Designing an antibody Fv against an Ig-like domain of UNC-89

Target, an Ig-like C2-type domain of the Caenorhabditis elegans muscle M-line assembly protein UNC-89: PKFITKIKDTKAKKGHSAVFECVVPDTKGVCCKWLKDGKEIELIARIRVQTRTGPEGHITQELVLDNVTPEDAGKYTCIVENTAGKDTCEATLT

Starting Fv: VH: EVTLKESGPALVKPTQTLTLTCTFSGFSLDDPVYGVGWIRQPPGKALEWLANIFKMDIKFYNPSLKNRLTISKDTSKNQVVLTMTNMDPVDTATYYCARLFRSILDVWGQGTMVTVSS VL: DIQMTQSPSSLSASVGDRVTITCLASEDVKGLVAWYQQKPGKAPKLLIYAADTLESGVPSRFSGSGSGTDYTLTISSLQPEDFATYYCQQDERYPLTFGGGTKVEIK

Co-folded model of the target and the binder:
Amino acid sequence: PKFITKIKDTKAKKGHSAVFECVVPDTKGVCCKWLKDGKEIELIARIRVQTRTGPEGHITQELVLDNVTPEDAGKYTCIVENTAGKDTCEATLT
Amino acid sequence: EVTLKESGPALVKPTQTLTLTCTFSGFSLDDPVYGVGWIRQPPGKALEWLANIFKMDIKFYNPSLKNRLTISKDTSKNQVVLTMTNMDPVDTATYYCARLFRSILDVWGQGTMVTVSS
Amino acid sequence: DIQMTQSPSSLSASVGDRVTITCLASEDVKGLVAWYQQKPGKAPKLLIYAADTLESGVPSRFSGSGSGTDYTLTISSLQPEDFATYYCQQDERYPLTFGGGTKVEIK
């Protein structure tokens, strides 16, 4: 699979929210993974992934970080993969 | 001004399904930072979180009530619906809906009392 | 699941007293604790979130502190309108869990 829309660099103030959004094709067996600074993100109540199959069978994903802290700053990576291949994209939160 | 209001039956018999509707205004579930949550409080007892729903129909449920709860939304009506199956007298409580803003329950509805008795 | 143990369960105090309510989490909740005030027959009202941040419109006599597993709500000078039940809640991970409540009564 290959990203239709890649995540973009984002800025957020402490206590506010940051949203990273991407769109991928809905191919068979596709799965997505999110990393922060090379490590898989721990999903907790304030950090969630929102996924919806949209028009034309595209998949929209949003990584939402609520109530951000300075420790949330860093490099975020979305990886999309199936048996046919994988694609990645990266963006920075400051 | 943000408001939420719960509606549904005041009395339910054991084994029946409870359906509660939260009607809200002043925000939209099309914004990723907002959600709606359901919380209950048995008379004289502590608050218990039930479920959250966010943009794109992303849902979280209290695992202690697993398979009894269904949460859904109707964005055209600014409504969130909670369904709870197999009601028992221990489920007697005041049920609240509340807005999640940046994952914080910041505005609550007035609550609706639901009594479960034979 | 994270258990929130709130103490005391009730207390009696006079107007003007300094009141301290404690909430112990069974695991580190990383400062993601909210405090609510609830008066009889009314919905809870958010006072504090993120352990120490006052919600807009909440009087400055309310304050929150803590880290890790230990969290405290303080009312620096109790007022007549502060007699209520107070709840802590962690929002670090699901399921969201509340403390058992602290009823603050007139002495």

Binder residues carry the prefix H: for the heavy chain or L: for the light chain, and residues without a prefix belong to the target. Numbering runs sequentially along each chain rather than following an antibody scheme. All structures and binding effects here are model predictions, and experiments might tell a different story.

The site is a face of β-strands, including S17, V19, R48, Q50, R52, E62 and D66, together with an adjoining loop that carries A45 and R46. In the starting design, the heavy chain covers the strands. From CDR-H1, H:P32 rests on V19 and makes a backbone hydrogen bond to R48, while H:V33 lies against S17. CDR-H2 spans R48, Q50, R52 and E62. In CDR-H3, H:R102 reaches G15, H16 and D66, and H:S103 sits where the strands meet the loop. The light chain meets that loop through CDR-L1 and CDR-L3.

Each design below is made from the best one so far, called the incumbent, and is compared with it.

1. The first design combines H:V33G, H:K55G and H:M56N, and its predicted binding is weaker. In the incumbent, H:V33 touches S17, H:K55 forms a salt bridge with E62, and H:M56 lies across Q50, R52 and E62. The glycines remove two of these side chains and loosen the backbone, while asparagine is shorter and more polar than methionine. The variant cannot be placed reliably on the target, so its contacts are unknown and no single mutation can be blamed. The starting design remains the incumbent.

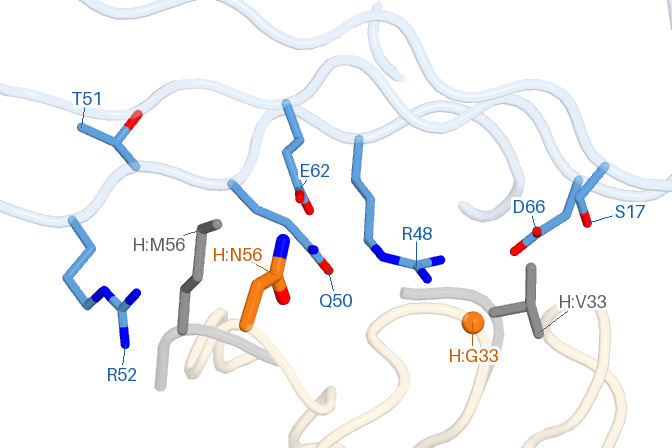
H:M56N and H:V33G are laid onto the incumbent's pose near target S17, Q50, R52 and E62, with old side chains in gray, new ones in orange and target residues in blue. The close-ups each come from a single predicted structure, whose polar contacts are dashed; some don't hold up in repeat predictions, and the text doesn't count them.

2. Together, H:F54M, H:S103G and L:L32F are expected to reduce affinity. Before the change, H:F54 packs against R48 and L:L32 against R46. H:S103 is well connected for so small a residue: it hydrogen bonds to R48, D66 and the backbone of A45, and its own backbone also bonds to D66. Losing its hydroxyl is a plausible cost, but the mutations are not separated and the model gives no dependable pose. None is kept.

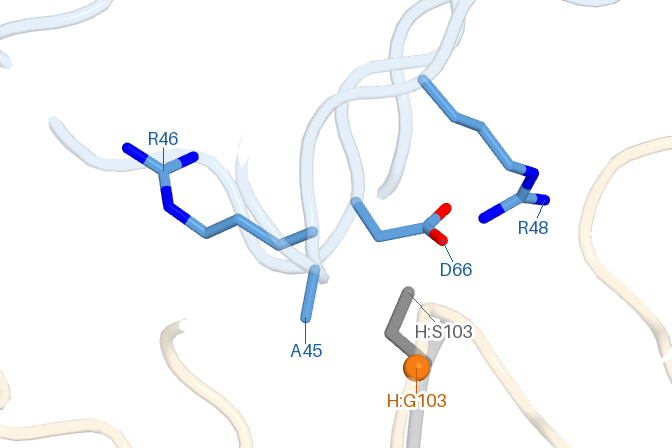
H:S103G is overlaid on the incumbent's pose among target A45, R46, R48 and D66.

3. For the light-chain set L:L32F, L:R93G and L:Y94G, the predicted effect is negative. The leucine against R46 gives way to a bulkier ring. In CDR-L3, glycines replace L:R93, which only grazes A45, and L:Y94, which rests on it. A stripped, more flexible CDR-L3 may hold the target loop less well, although the variant's placement is uncertain and the phenylalanine could also contribute. The incumbent stands.

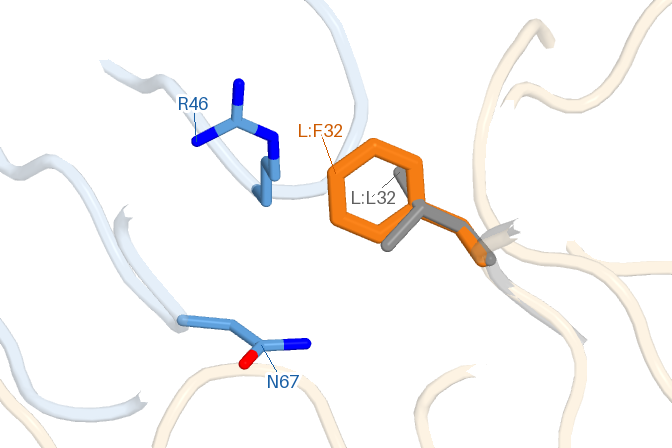
L:L32F is superimposed on the incumbent's pose beside target R46 and N67.

4. On its own, H:F60W is predicted to diminish binding. H:F60, in CDR-H2, shares R48 with H:F54, and flat aromatic rings generally make good partners for arginine. Tryptophan keeps the aromatic character but adds bulk, so there may be too little room for it. No trustworthy pose is available to confirm this, and phenylalanine stays.

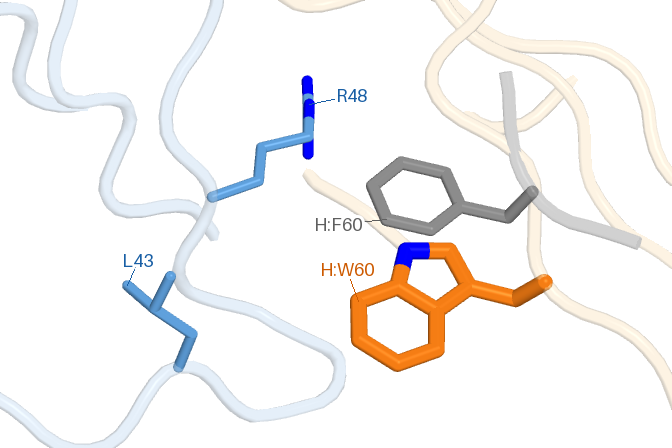
H:F60W is shown with target L43 and R48.

5. With L:L32D, predicted binding is weaker. The leucine in CDR-L1 lies against R46, so an aspartate might seem to offer a salt bridge. Such a pair needs suitable geometry, however, and must repay the cost of taking both charges out of water. The model settles on no clear pose, so contacts cannot explain the result, and the mutation is dropped.

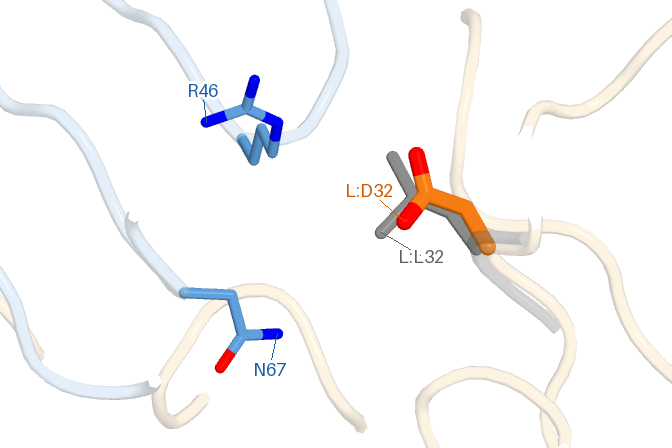
L:L32D is shown next to target R46 and N67.

6. The mutation L:E92Y is expected to enhance affinity. The glutamate in CDR-L3 engages the target through a backbone-to-backbone hydrogen bond with A45. Tyrosine preserves that bond and also packs against I44, giving a hydrophobic target side chain a broad ring as a partner. Next door, L:R93 gains a salt bridge with E42, perhaps helped by the removal of a neighboring negative charge. This design becomes the incumbent.

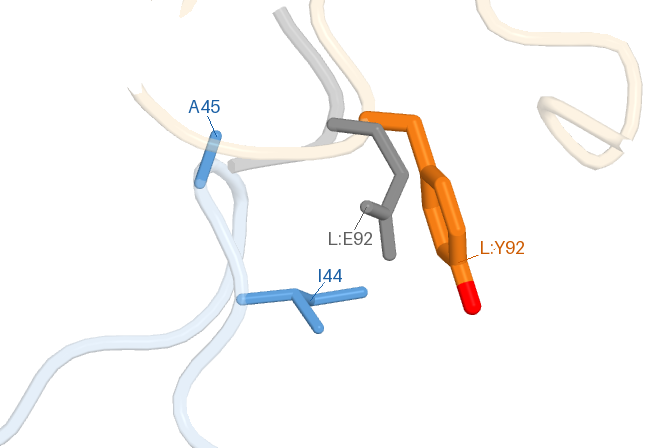
L:E92Y is shown beside target I44 and A45.

7. At the same position, L:Y92L has a negative predicted effect. The backbone bond to A45 survives, but the contact with I44 disappears. Hydrophobic character alone therefore seems insufficient, probably because leucine lacks the reach and flat surface of the ring. Tyrosine is retained.

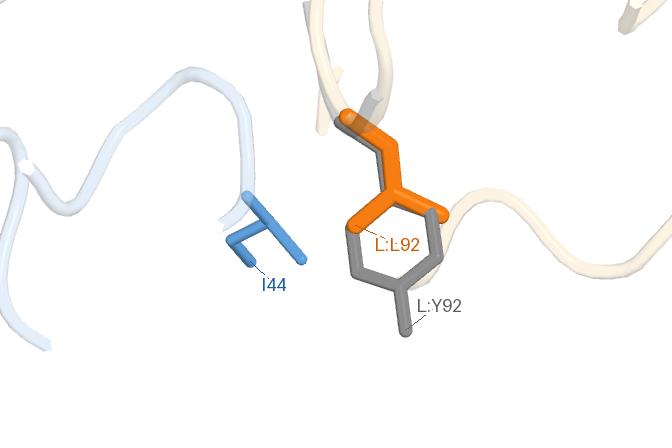
L:Y92L is shown with target I44.

8. L:Y92F leaves predicted binding about the same. Phenylalanine keeps both the contact with I44 and the backbone bond to A45, while elsewhere H:S103 loses its packing against R46. Set beside glutamate and leucine, this suggests that the ring does the useful work and the tyrosine hydroxyl adds little. The incumbent keeps L:Y92.

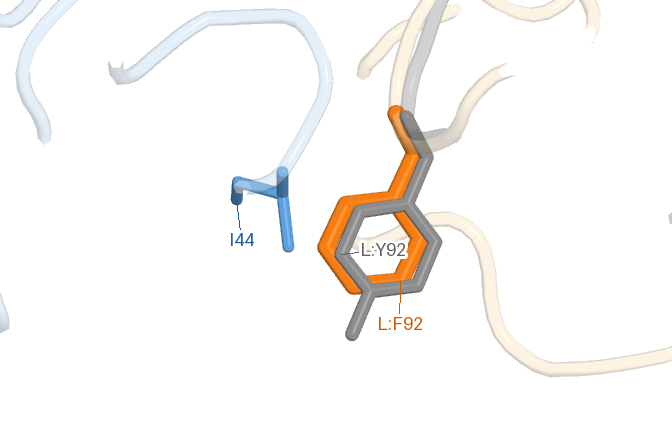
L:Y92F is shown with target I44.

9. In CDR-H2, H:M56F is predicted to boost binding. The incumbent's methionine lies over Q50, T51, R52 and E62, and phenylalanine keeps all of these while also reaching T60. Although these target residues are polar, their side chains contain carbon segments on which a ring can rest. The broader, more rigid phenylalanine probably covers this strand surface better than the flexible methionine. The mutation is carried forward alongside L:E92Y.

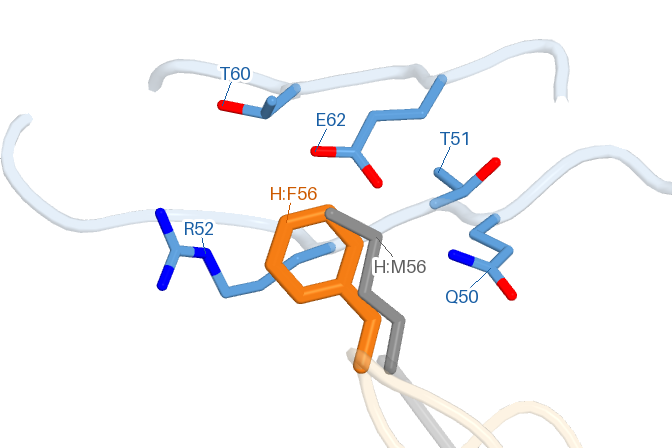
H:M56F is shown with target Q50, T51, R52, T60 and E62.

10. Predicted binding is far weaker with L:Y94V. The tyrosine rests on A45, whereas the valine variant has no reliably modelled binding position. Alanine offers only a methyl group, so the binder presumably has to supply the reach, which a short, branched valine may be unable to do. A contact that looks modest can belong to an important residue, and L:Y94 stays.

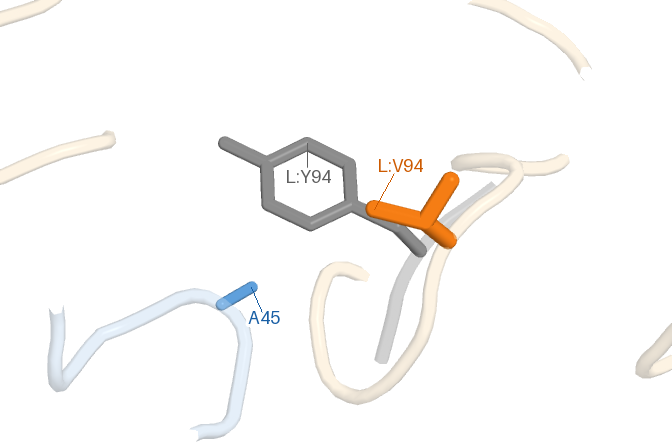
L:Y94V is laid onto the incumbent's pose near target A45.

11. H:K55H is expected to reduce affinity. Lysine packs against E62 and forms a salt bridge with it, while histidine only brushes Q50 and E62. Being shorter and mostly uncharged at neutral pH, histidine is a poor substitute in an ion pair, which likely accounts for the loss. H:S103 also gives up its hydrogen bond to the A45 backbone. The incumbent is unchanged.

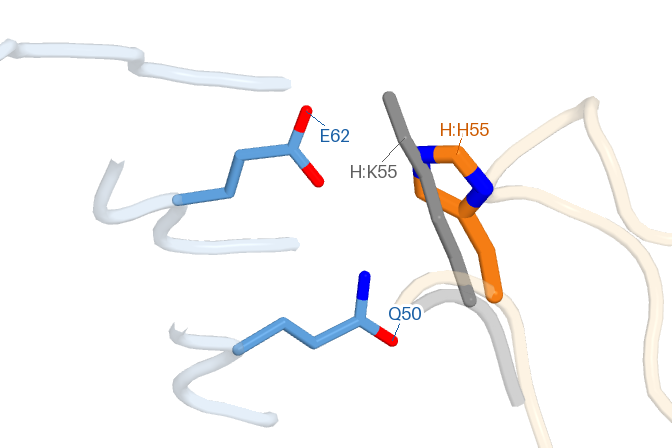
H:K55H is shown near target Q50 and E62.

12. The predicted effect of L:R93Y is negative. The arginine's salt bridge with E42 is replaced by glancing contacts between tyrosine and E42 and A45. Although both of its neighbors in CDR-L3 are tyrosines, this position faces an acidic residue and appears better served by a long, positive side chain. Arginine remains.

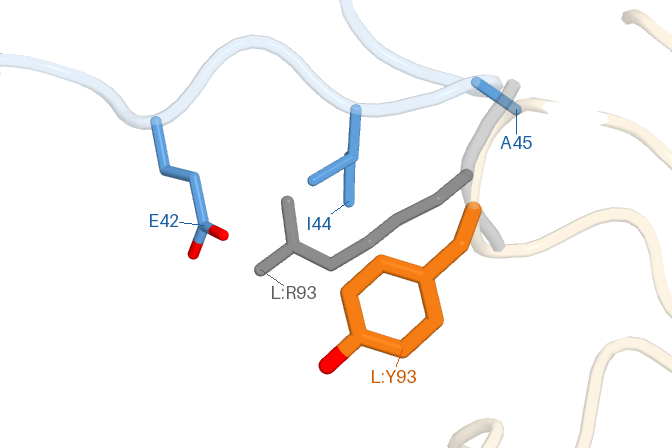
L:R93Y is shown with target E42, I44 and A45.

13. H:F101Y makes no appreciable difference to predicted binding. Although the position lies in CDR-H3, neither ring makes a consistent contact with the target, so the added hydroxyl has no evident partner there. Nearby, H:S103 loses its hydrogen bond to R48 without a clear net cost. The mutation is not adopted.

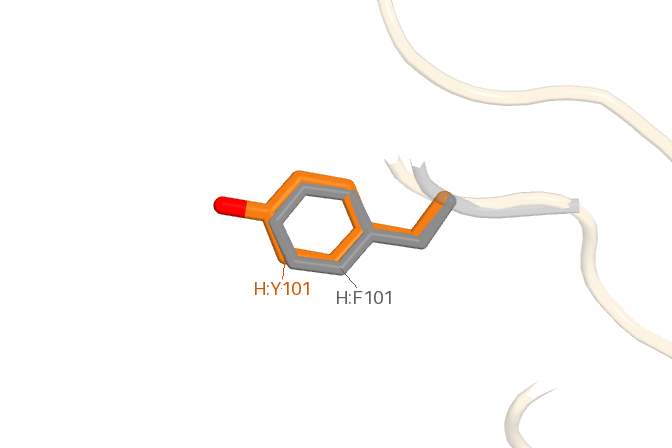
H:F101Y is shown with no target residue close enough to be drawn.

14. With H:I58L, predicted binding is stronger. Isoleucine at this CDR-H2 position packs against Q50, whereas leucine touches both Q50 and R48. The two are isomers, so the benefit probably comes from shape, as leucine branches farther from the backbone. Elsewhere, H:P32 gains a backbone hydrogen bond to Q50 and L:R93 comes to rest against I44, which suggests a small adjustment across the interface. This design takes over as the incumbent.

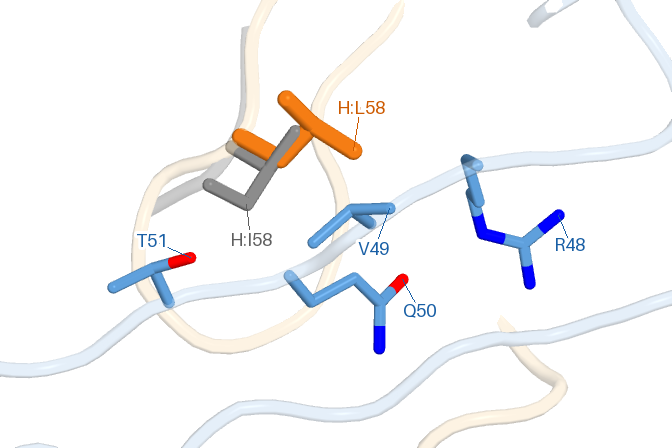
H:I58L is shown beside target R48, V49, Q50 and T51.

15. The combination of H:Y34V, H:I104V and L:L32R is predicted to boost binding. Both heavy-chain positions are marginal before and after, with H:V34 in CDR-H1 skimming R48 and H:V104 in CDR-H3 skimming N67. In CDR-L1, the leucine's contact with R46 is exchanged for the arginine's contact with the polar N67. H:R102 picks up packing against D66, but H:P32 loses a contact with E62, H:S103 its bond to the A45 backbone, and L:R93 its contact with I44. These mixed changes do not clearly explain the gain, and no one mutation can take the credit. All three are kept.

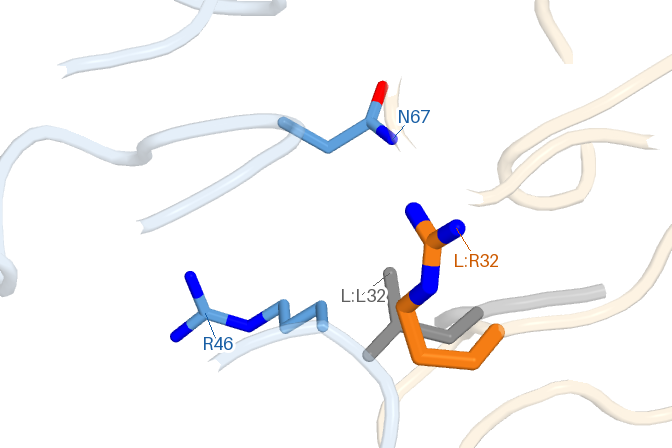
L:L32R is shown with target R46 and N67.

Design 15 is the best overall, and its predicted binding is far stronger than that of the starting Fv. It carries H:Y34V, H:M56F, H:I58L, H:I104V, L:L32R and L:E92Y.

Final Fv: VH: EVTLKESGPALVKPTQTLTLTCTFSGFSLDDPVVGVGWIRQPPGKALEWLANIFKFDLKFYNPSLKNRLTISKDTSKNQVVLTMTNMDPVDTATYYCARLFRSVLDVWGQGTMVTVSS VL: DIQMTQSPSSLSASVGDRVTITCLASEDVKGRVAWYQQKPGKAPKLLIYAADTLESGVPSRFSGSGSGTDYTLTISSLQPEDFATYYCQQDYRYPLTFGGGTKVEIK

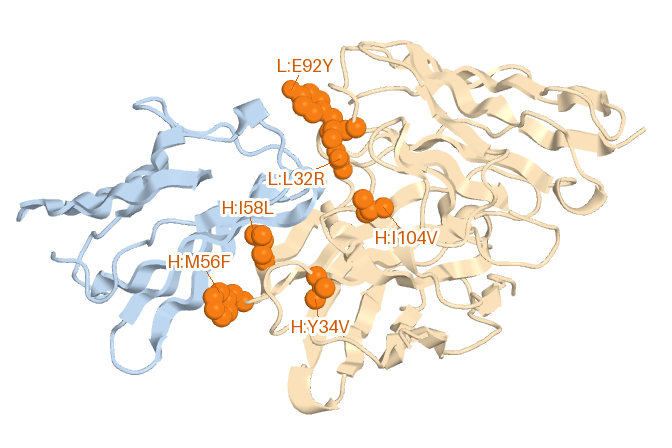
The whole final complex is shown with the target in pale blue, the binder in pale orange and the side chains that differ from the start as orange spheres.

On the target's strands, the predictions favor closely fitting nonpolar side chains from CDR-H2: H:F56 over the patch around Q50, R52 and T60, H:L58 against R48 and Q50, and phenylalanine rather than tryptophan at H:60. Beside them, H:K55 supplies a long, positive partner for E62. The modelled interface also includes H:P32 on V19, H:V33 on S17, H:F54 on R48, H:R102 on H16 and D66, and the small, polar H:S103 bonded to R48 and D66, although none of these is tested alone.

Along the target loop, the predictions favor an aromatic ring at L:92 for I44, with tyrosine and phenylalanine serving about equally, followed by arginine at L:93 for E42 and tyrosine at L:94 for A45. Arginine at L:32, against N67, is supported only in combination with the two heavy-chain valines, while aspartate there is disfavored. The predictions also argue against giving up either salt bridge, against sets of mutations that cut contacting side chains back to glycine, and against trading the CDR-L3 rings for smaller aliphatic residues, above all valine at L:94.